# Fitting a helical minibinder to an AraC effector-binding domain

How do you cover a patch of methionines, prolines and aromatic rings without stranding the charged groups among them? That is the problem posed by this site on an AraC effector-binding domain-containing protein from Rhodobacterales.

Target: MALMQSTKGKHKMSKVEIRKTDERRIVGLPHKGSYMDVPKVFQKVSAIATSGDLWPDVKSMLGLYYDDPSTVAEADLRSFAAIEVSADLALPDGLEEMRIPKGDVAVLVFRGPYSGLKAAYDYLYGEWLPNSGREMRHEPSYEVYLNSPMDTASEELLTEICVPLV

Starting 70-residue binder: SKKFLKKIRKILEESFEFFEKYRKIFKNFPKNGKKSLKYLFIMIYRVAALFGIDSSSVSDEINKFLRRLR

The two are predicted to dock like this:
């Protein structure tokens, strides 16, 4: 019986899985302009959530980055800084609602520092998606952060890169 | 990088002022404050990575902020 030799790579990327996801309800704020300012946008979201005592009802944090900075002028970049909440939470004053439709989603669970996410995107868009036989929906990709650098070493950070599929 | 770090300092200063007020009003601040900070730090580090900014520089600013909160 031949020994199975595991693949040795520089990054241990999880396989891209196609998941059937339920609708996700997110609340947050849009931003037009440099992504450098997105943390300030999220600070506003966070202040509203704290004042309204919403944190017990928050399921996750998502970042939506609609535009590629290499091809879209800085003033025109679009993003949405958001927290995921239950369907029945009353919409807080000062936040905007968005729903991510249910459907098939390509999910890459990336383990490592956020500086490694560029390589994960390059793989996902440059290799996996062209060879998948699938097409992207006309919806933004989104990131779901499964843990935080506040209490997690950079090598153990977990980020889901989520690409909605037709 | 100097530009982003200045923005981070301002964000953290504003957060400090907010959390000082919030802490005085709400008895459940330790839990809610921690969760709020966890998510703010995600966004700070994630955006720093988009701009190629070294995480140790970001950590230095965040540690200064955390020492002020006690």

Every structure and binding effect here comes from computation, not experiment. Each design mutates the parent sequence, the best binder so far, and is compared with it. Mutated residues belong to the binder, and the partners they touch belong to the target.

## V47Y

Q: Val47, on the binder's second helix, rests against target Met36 and Pro39. What does tyrosine do there?

A: Predicted binding is essentially unchanged, so valine stays. The ring meets Tyr35, Val38 and Pro39 and hydrogen-bonds to Tyr65, but binder Ile11 loses target Gln43, perhaps offsetting this.

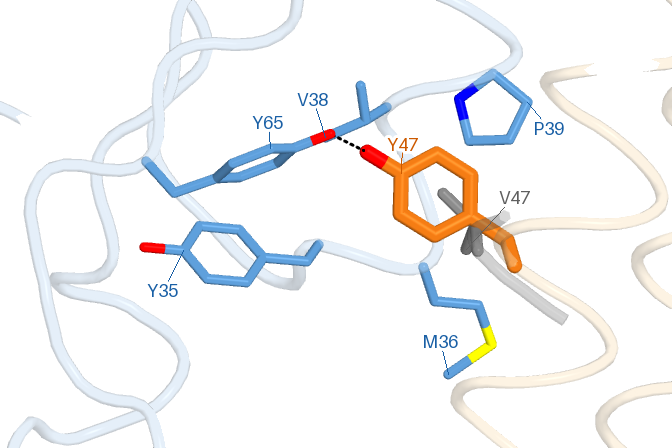
V47Y near target Tyr35, Pro39 and Tyr65, with the old side chain gray, the new orange and the target blue. In every panel, a dashed line is a polar contact in that particular model; the discussion ignores those that don't recur across predictions.

## F29N

Q: Loop residue Phe29 has no lasting target contact. Does asparagine matter?

A: It is expected to help, and joins the parent sequence. Asn29 makes no steady contact either, though binder Phe26 now reaches target Thr50. Asparagine may suit the loop's shape better.

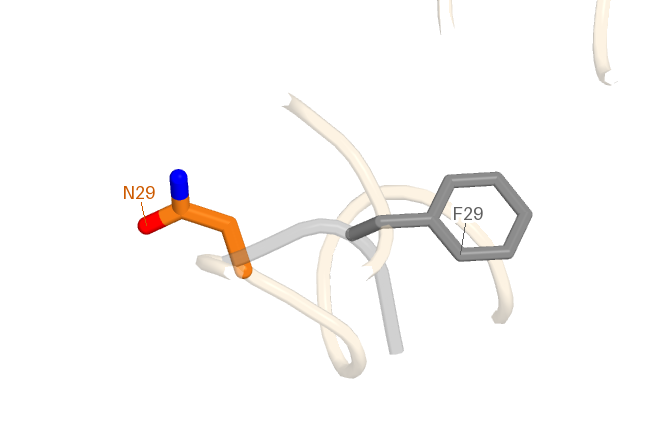
F29N, with no target residue close enough to draw.

## K7M

Q: Lys7, on the first helix, touches Met36 and pairs with Asp37. What about methionine?

A: The modelled interaction holds steady, and lysine stays. Met7 keeps Met36 without the salt bridge, suggesting that this charge pair adds little.

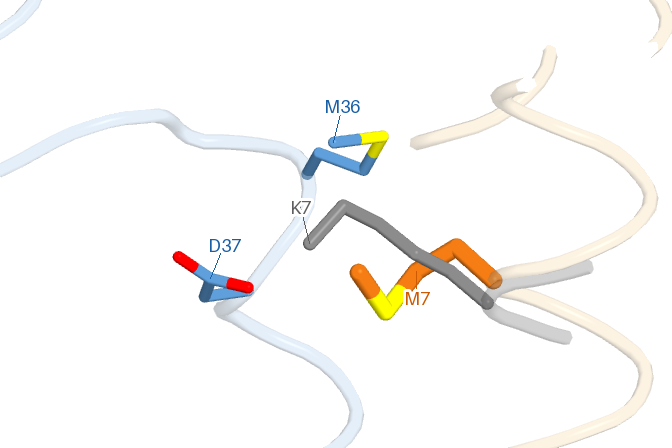
K7M beside target Met36 and Asp37.

## F26I + N32Q + F51M

Q: Phe26 touches Thr50, Asn32 touches Trp55 and Pro56, and Phe51 covers Tyr35 and Met36. How do these replacements fare?

A: The design is predicted to bind more weakly and is dropped. Ile26 only grazes Thr50, Gln32 loses Pro56 and Met51 loses Tyr35. Thinner packing may be responsible.

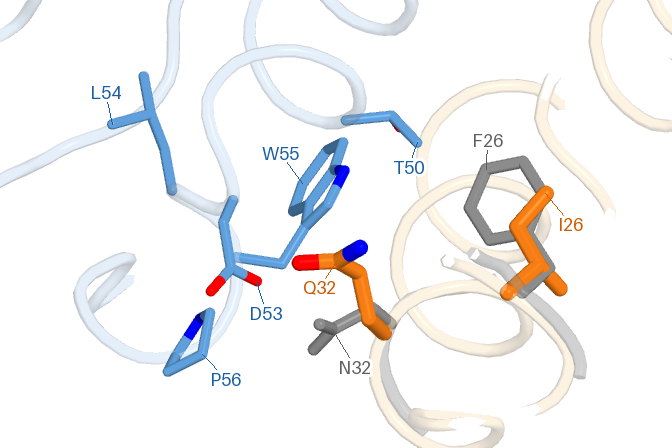
N32Q and F26I near target Thr50, Trp55 and Pro56.

## F4N + N32D + L37I

Q: Phe4 touches Met36, Asn32 lies against Trp55 and Pro56, and Leu37 meets Met150. What happens when all three change?

A: The model sees little difference, and the parent sequence stands. Asn4 and Asp32 keep their partners. Neither placing Asp32 near negative Asp53 nor losing the Met150 contact shows a net cost.

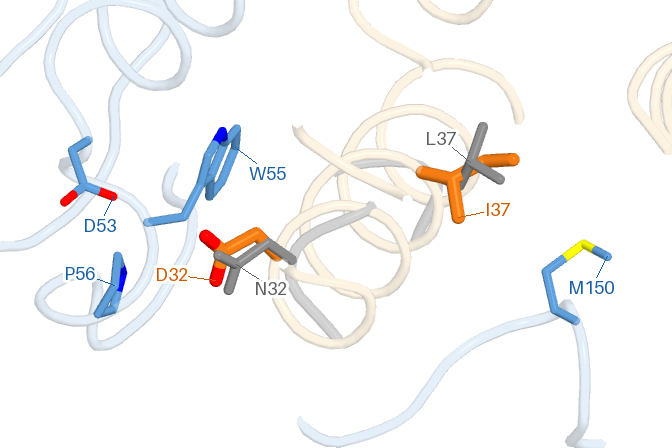
N32D and L37I with target Asp53, Trp55 and Met150.

## S36R + Y45R + R46Y

Q: Ser36 touches Trp55, and Tyr45 touches Tyr114 and Pro149. Arg46 lies against Tyr114, Leu117 and Tyr145 and pairs with Glu143. Can arginine and tyrosine be redistributed?

A: The design is far less likely to bind, by the model, and is discarded. No reliable bound arrangement emerges, so contacts cannot explain it. Tyrosine would, however, forfeit the Glu143 salt bridge.

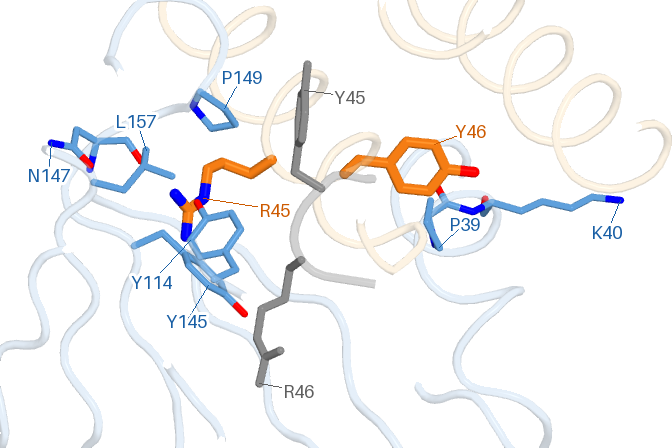
R46Y and Y45R overlaid on the parent's pose, near target Tyr114, Tyr145 and Pro149.

## F4K + K35R + F41M

Q: Phe4 touches Met36, and Phe41 touches Met150. Lys35 lies on Trp55 and hydrogen-bonds to the backbone of Trp55 and Val58. What do these swaps bring?

A: Predicted binding stays level, and none is kept. Lys4 and Met41 retain their partners, while Arg35 preserves both hydrogen bonds, as another long, positive donor plausibly would.

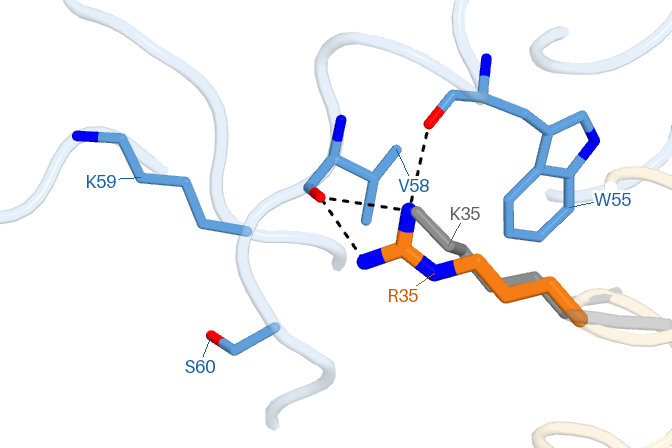
K35R beside target Trp55 and Val58.

## Y39L + M43I + F51Y

Q: Tyr39 spans Phe42, Trp55, Val58, Ser60, Met61 and Ile83. Met43 touches Pro39, Phe42, Met61 and Tyr145, while Phe51 covers Tyr35 and Met36. What does reshaping them do?

A: There is no clear predicted change, so the parent sequence remains. Leu39 keeps only Phe42 and Met61, and Ile43 shifts toward Val38. Tyr51 adds Pro69 and a hydrogen bond to Tyr35's backbone, possibly compensating.

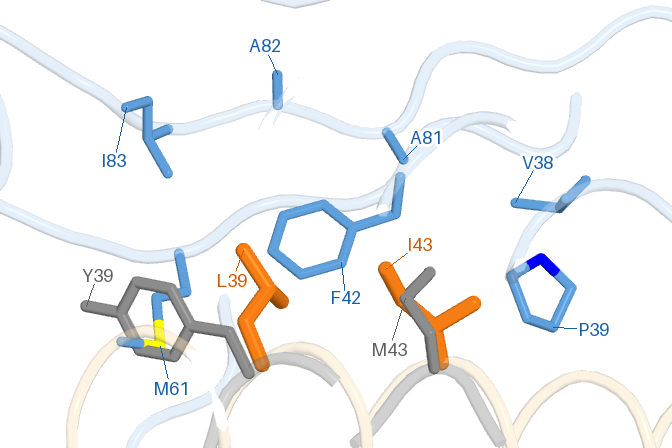
Y39L and M43I among target Val38, Phe42, Met61 and Ile83.

## E14M

Q: Glu14 just brushes Lys40. How does methionine compare?

A: The two are about equal in the model, and glutamate stays. Met14 settles against Lys40, a contact perhaps too peripheral to matter.

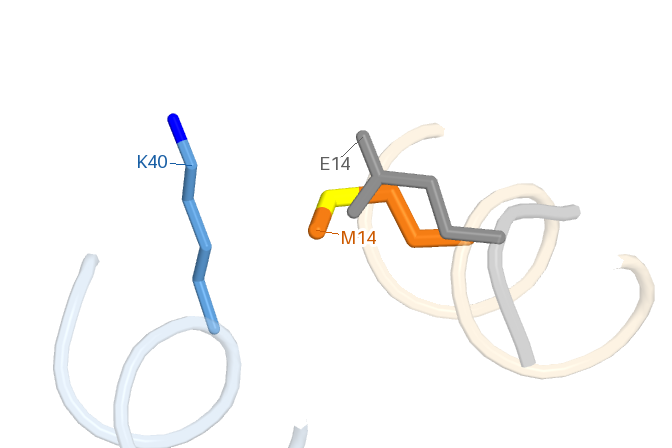
E14M beside target Lys40.

## Y22G + K34E + L37S

Q: Tyr22 rests on Thr50 and hydrogen-bonds to Ser51. Lys34 grazes Met150, and Leu37 leans on it. What follows from these mutations?

A: The modelled interaction gets weaker, and they are dropped. None of the replacements holds a steady contact. Position 37 lost Met150 earlier without net cost, so suspicion leans toward Gly22, which may also loosen its helix.

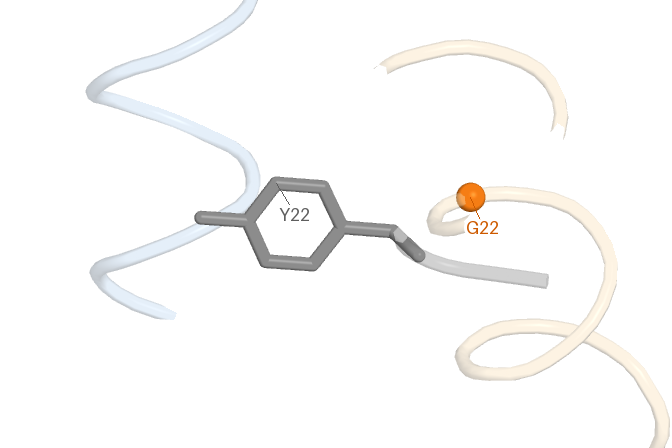
Y22G, with the parent overlaid on the new pose and no target residue close enough to draw.

## K35E + Y39T + I42M

Q: Lys35 bonds to the target backbone, Tyr39 spans Phe42 through Ile83, and Ile42 touches Met61, Tyr145, Ser148 and Pro149. How does this trio fare?

A: It brings a large predicted loss and is rejected. Glu35 loses both hydrogen bonds, Thr39 keeps only Phe42 and Met61, and Met42 loses Ser148. Leu39 shed the same contacts in a neutral design, so Glu35, unable to donate to carbonyls, is a plausible contributor.

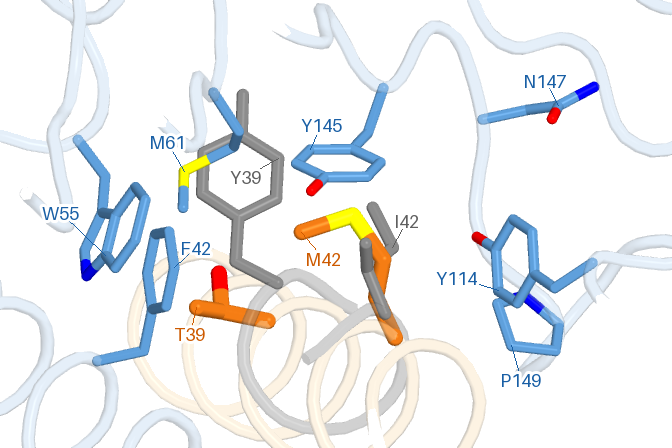
Y39T and I42M near target Phe42, Met61 and Tyr145.

## K7E + F18L + R46L

Q: Lys7 meets Met36 and Asp37, Phe18 covers Ala47 and Thr50, and Arg46 pairs with Glu143 beside Leu117. What do glutamate and leucines do?

A: Together they are expected to hurt, and are dropped. Glu7 hardly reaches Met36, and Leu18 loses Thr50. Leu46 keeps Tyr114 and Tyr145 but loses Leu117 and the salt bridge, possibly leaving Glu143 poorly compensated.

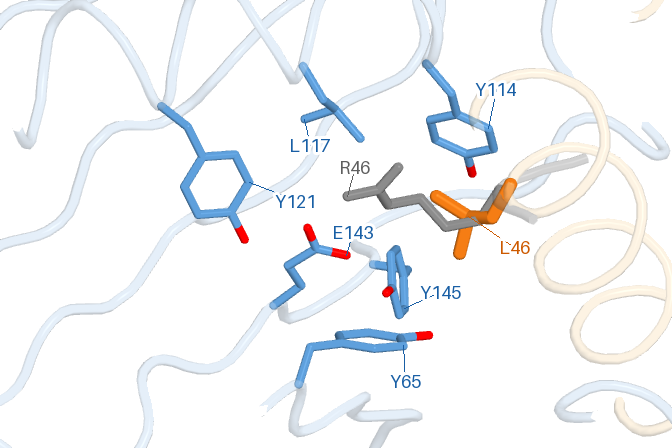
R46L among target Tyr114, Leu117, Glu143 and Tyr145.

## S36Q + I44E + R46K

Q: Ser36 touches Trp55, Ile44 touches Pro39, and Arg46 reaches Leu117 and Glu143. What happens with glutamine, glutamate and lysine?

A: The modelled interaction gets much weaker, so the parent sequence stands. Gln36 still meets Trp55, and Lys46 keeps the salt bridge but loses Leu117. Charge alone may not replace arginine, or Glu44 may be costly against nonpolar Pro39.

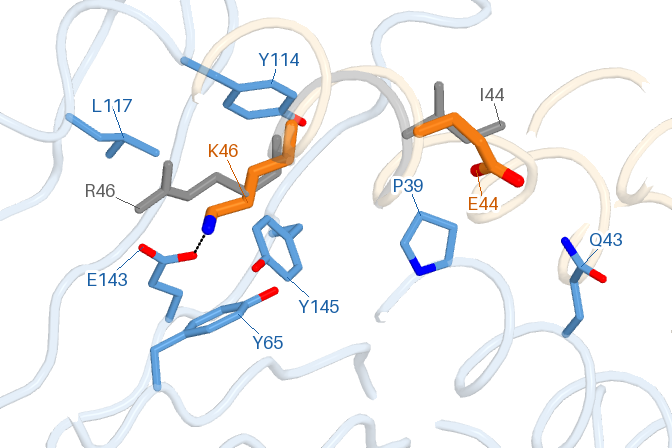
R46K and I44E with target Pro39, Leu117 and Glu143.

## S15G + N32W + I44V

Q: Ser15 skims Gln43, Asn32 touches Trp55 and Pro56, and Ile44 touches Pro39. What about two smaller residues and a larger one?

A: The design is predicted to bind more tightly and becomes the parent sequence. Gly15 still skims Gln43, Val44 leaves Pro39, and Trp32 covers Asp53, Trp55 and Pro56. The broad ring may bury more surface, though its effect is not isolated.

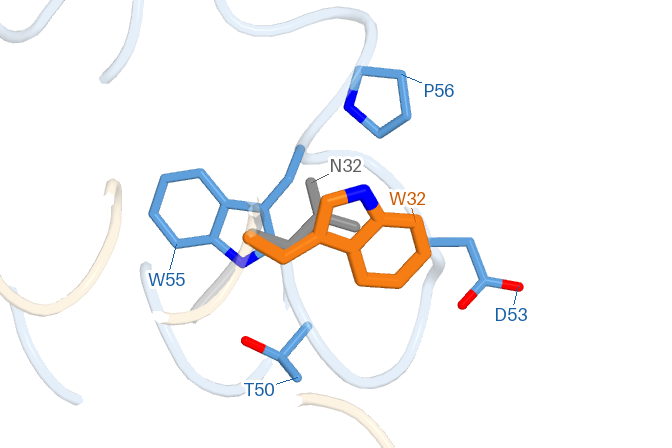
N32W beside target Asp53, Trp55 and Pro56.

## I42K + A49V + L50A

Q: Ile42 sits among Met61, Tyr145, Ser148 and Pro149. Ala49 touches Tyr114 and Ser115, and Leu50 touches Tyr35. How are these mutations received?

A: They are expected to hurt badly, and are discarded. Lys42 hydrogen-bonds to the backbone of Tyr145 and Asn147, Val49 keeps its partners, and Ala50 loses Tyr35. Burying a charge may cost more than those bonds repay.

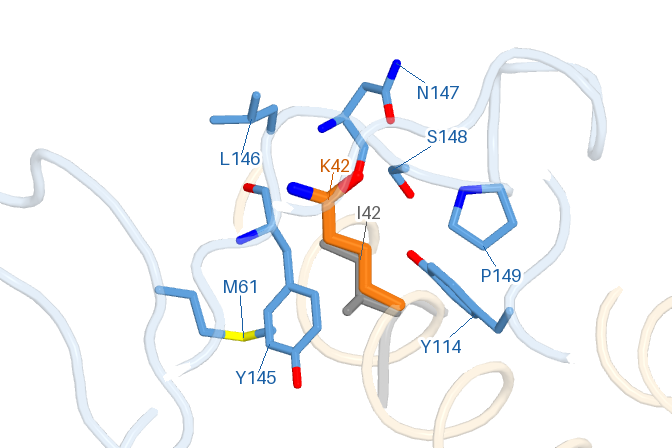
I42K near target Met61, Tyr145 and Asn147.

## F4D + S36A + M43I

Q: Phe4 touches Met36, Ser36 touches Trp55, and Met43 meets Pro39, Phe42, Met61 and Tyr145. What if all three shrink?

A: Predicted binding barely moves, and nothing is adopted. Asp4 and Ala36 keep their partners, while Ile43 trades Met61 and Tyr145 for Val38. Position 4 seems permissive.

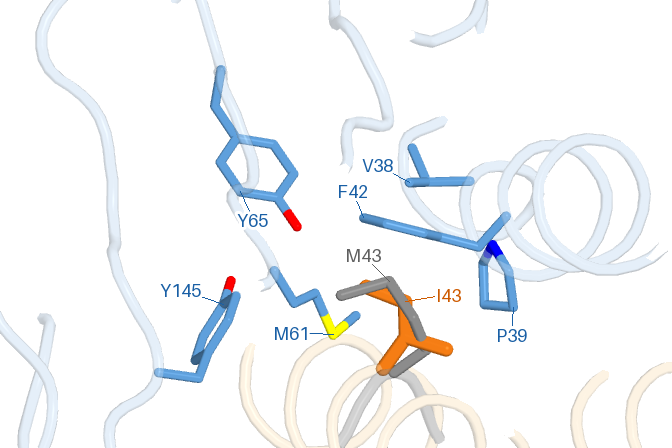
M43I among target Val38, Pro39, Phe42 and Met61.

## M43I

Q: Met43 touches Pro39, Phe42, Met61 and Tyr145. What does isoleucine do alone?

A: It is neutral in the model, so methionine stays. Ile43 keeps Pro39 and Met61, suggesting that either hydrophobic side chain suffices.

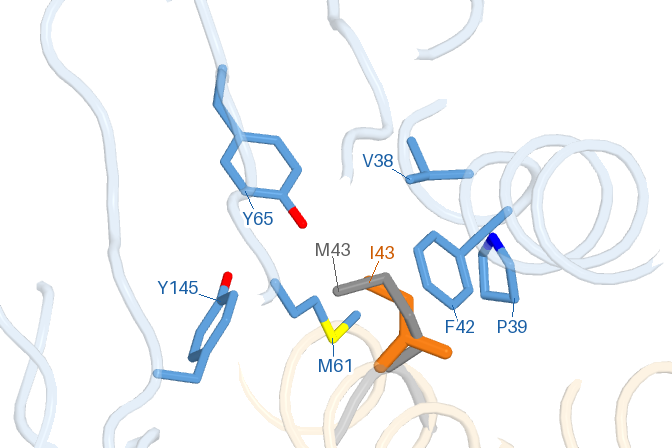
M43I near target Pro39, Phe42, Met61 and Tyr145.

## F4Y + M43I + V47M

Q: Phe4 touches Met36, Met43 lies between Pro39 and Tyr145, and Val47 rests on Met36 and Pro39. How does this combination fare?

A: It gives a predicted gain and is kept. Tyr4 stays on Met36, Ile43 meets Val38, Pro39 and Phe42, and Met47 reaches Tyr35, Val38, Pro39 and Tyr65. Tyr47 reached those same residues without benefit, so contacts alone are no explanation. Flexible methionine may fit better beside Ile43.

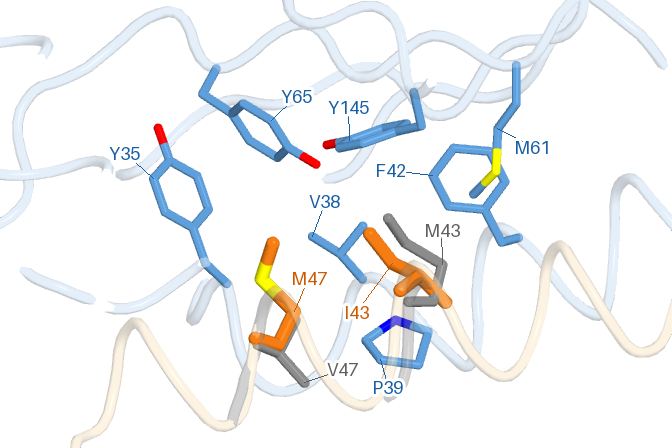
M43I and V47M among target Tyr35, Val38, Phe42 and Tyr65.

## What this target wants

The best design carries F4Y + S15G + F29N + N32W + M43I + I44V + V47M. It is predicted to bind far more tightly than the starting binder, with a confidently modelled interface.

Final sequence: SKKYLKKIRKILEEGFEFFEKYRKIFKNNPKWGKKSLKYLFIIVYRMAALFGIDSSSVSDEINKFLRRLR

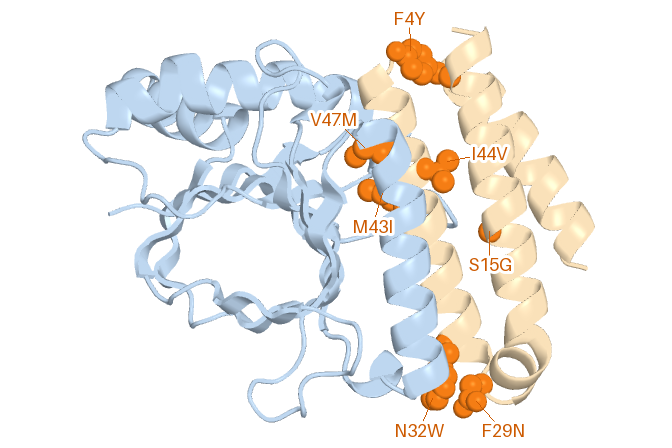
The final complex, with the target pale blue, the binder pale orange and mutated side chains as orange spheres.

The binder's second helix carries most of the interface. The predictions favor hydrophobic side chains at binder positions 39, 42, 43, 47 and 50, tryptophan at 32, a positive hydrogen-bond donor at 35, and arginine at 46 facing target Glu143. On the first helix, they favor keeping aromatics at 18, 22 and 26, near target Ala47 and Thr50, followed by asparagine at loop position 29. Binder positions 4, 7 and 14 look more forgiving.

The predictions argue against charges at binder positions 42 and 44, glutamate at 35, replacing Arg46, and trimming Tyr22 or Leu50. Each warning comes from mutations made in groups, so individual blame remains an inference.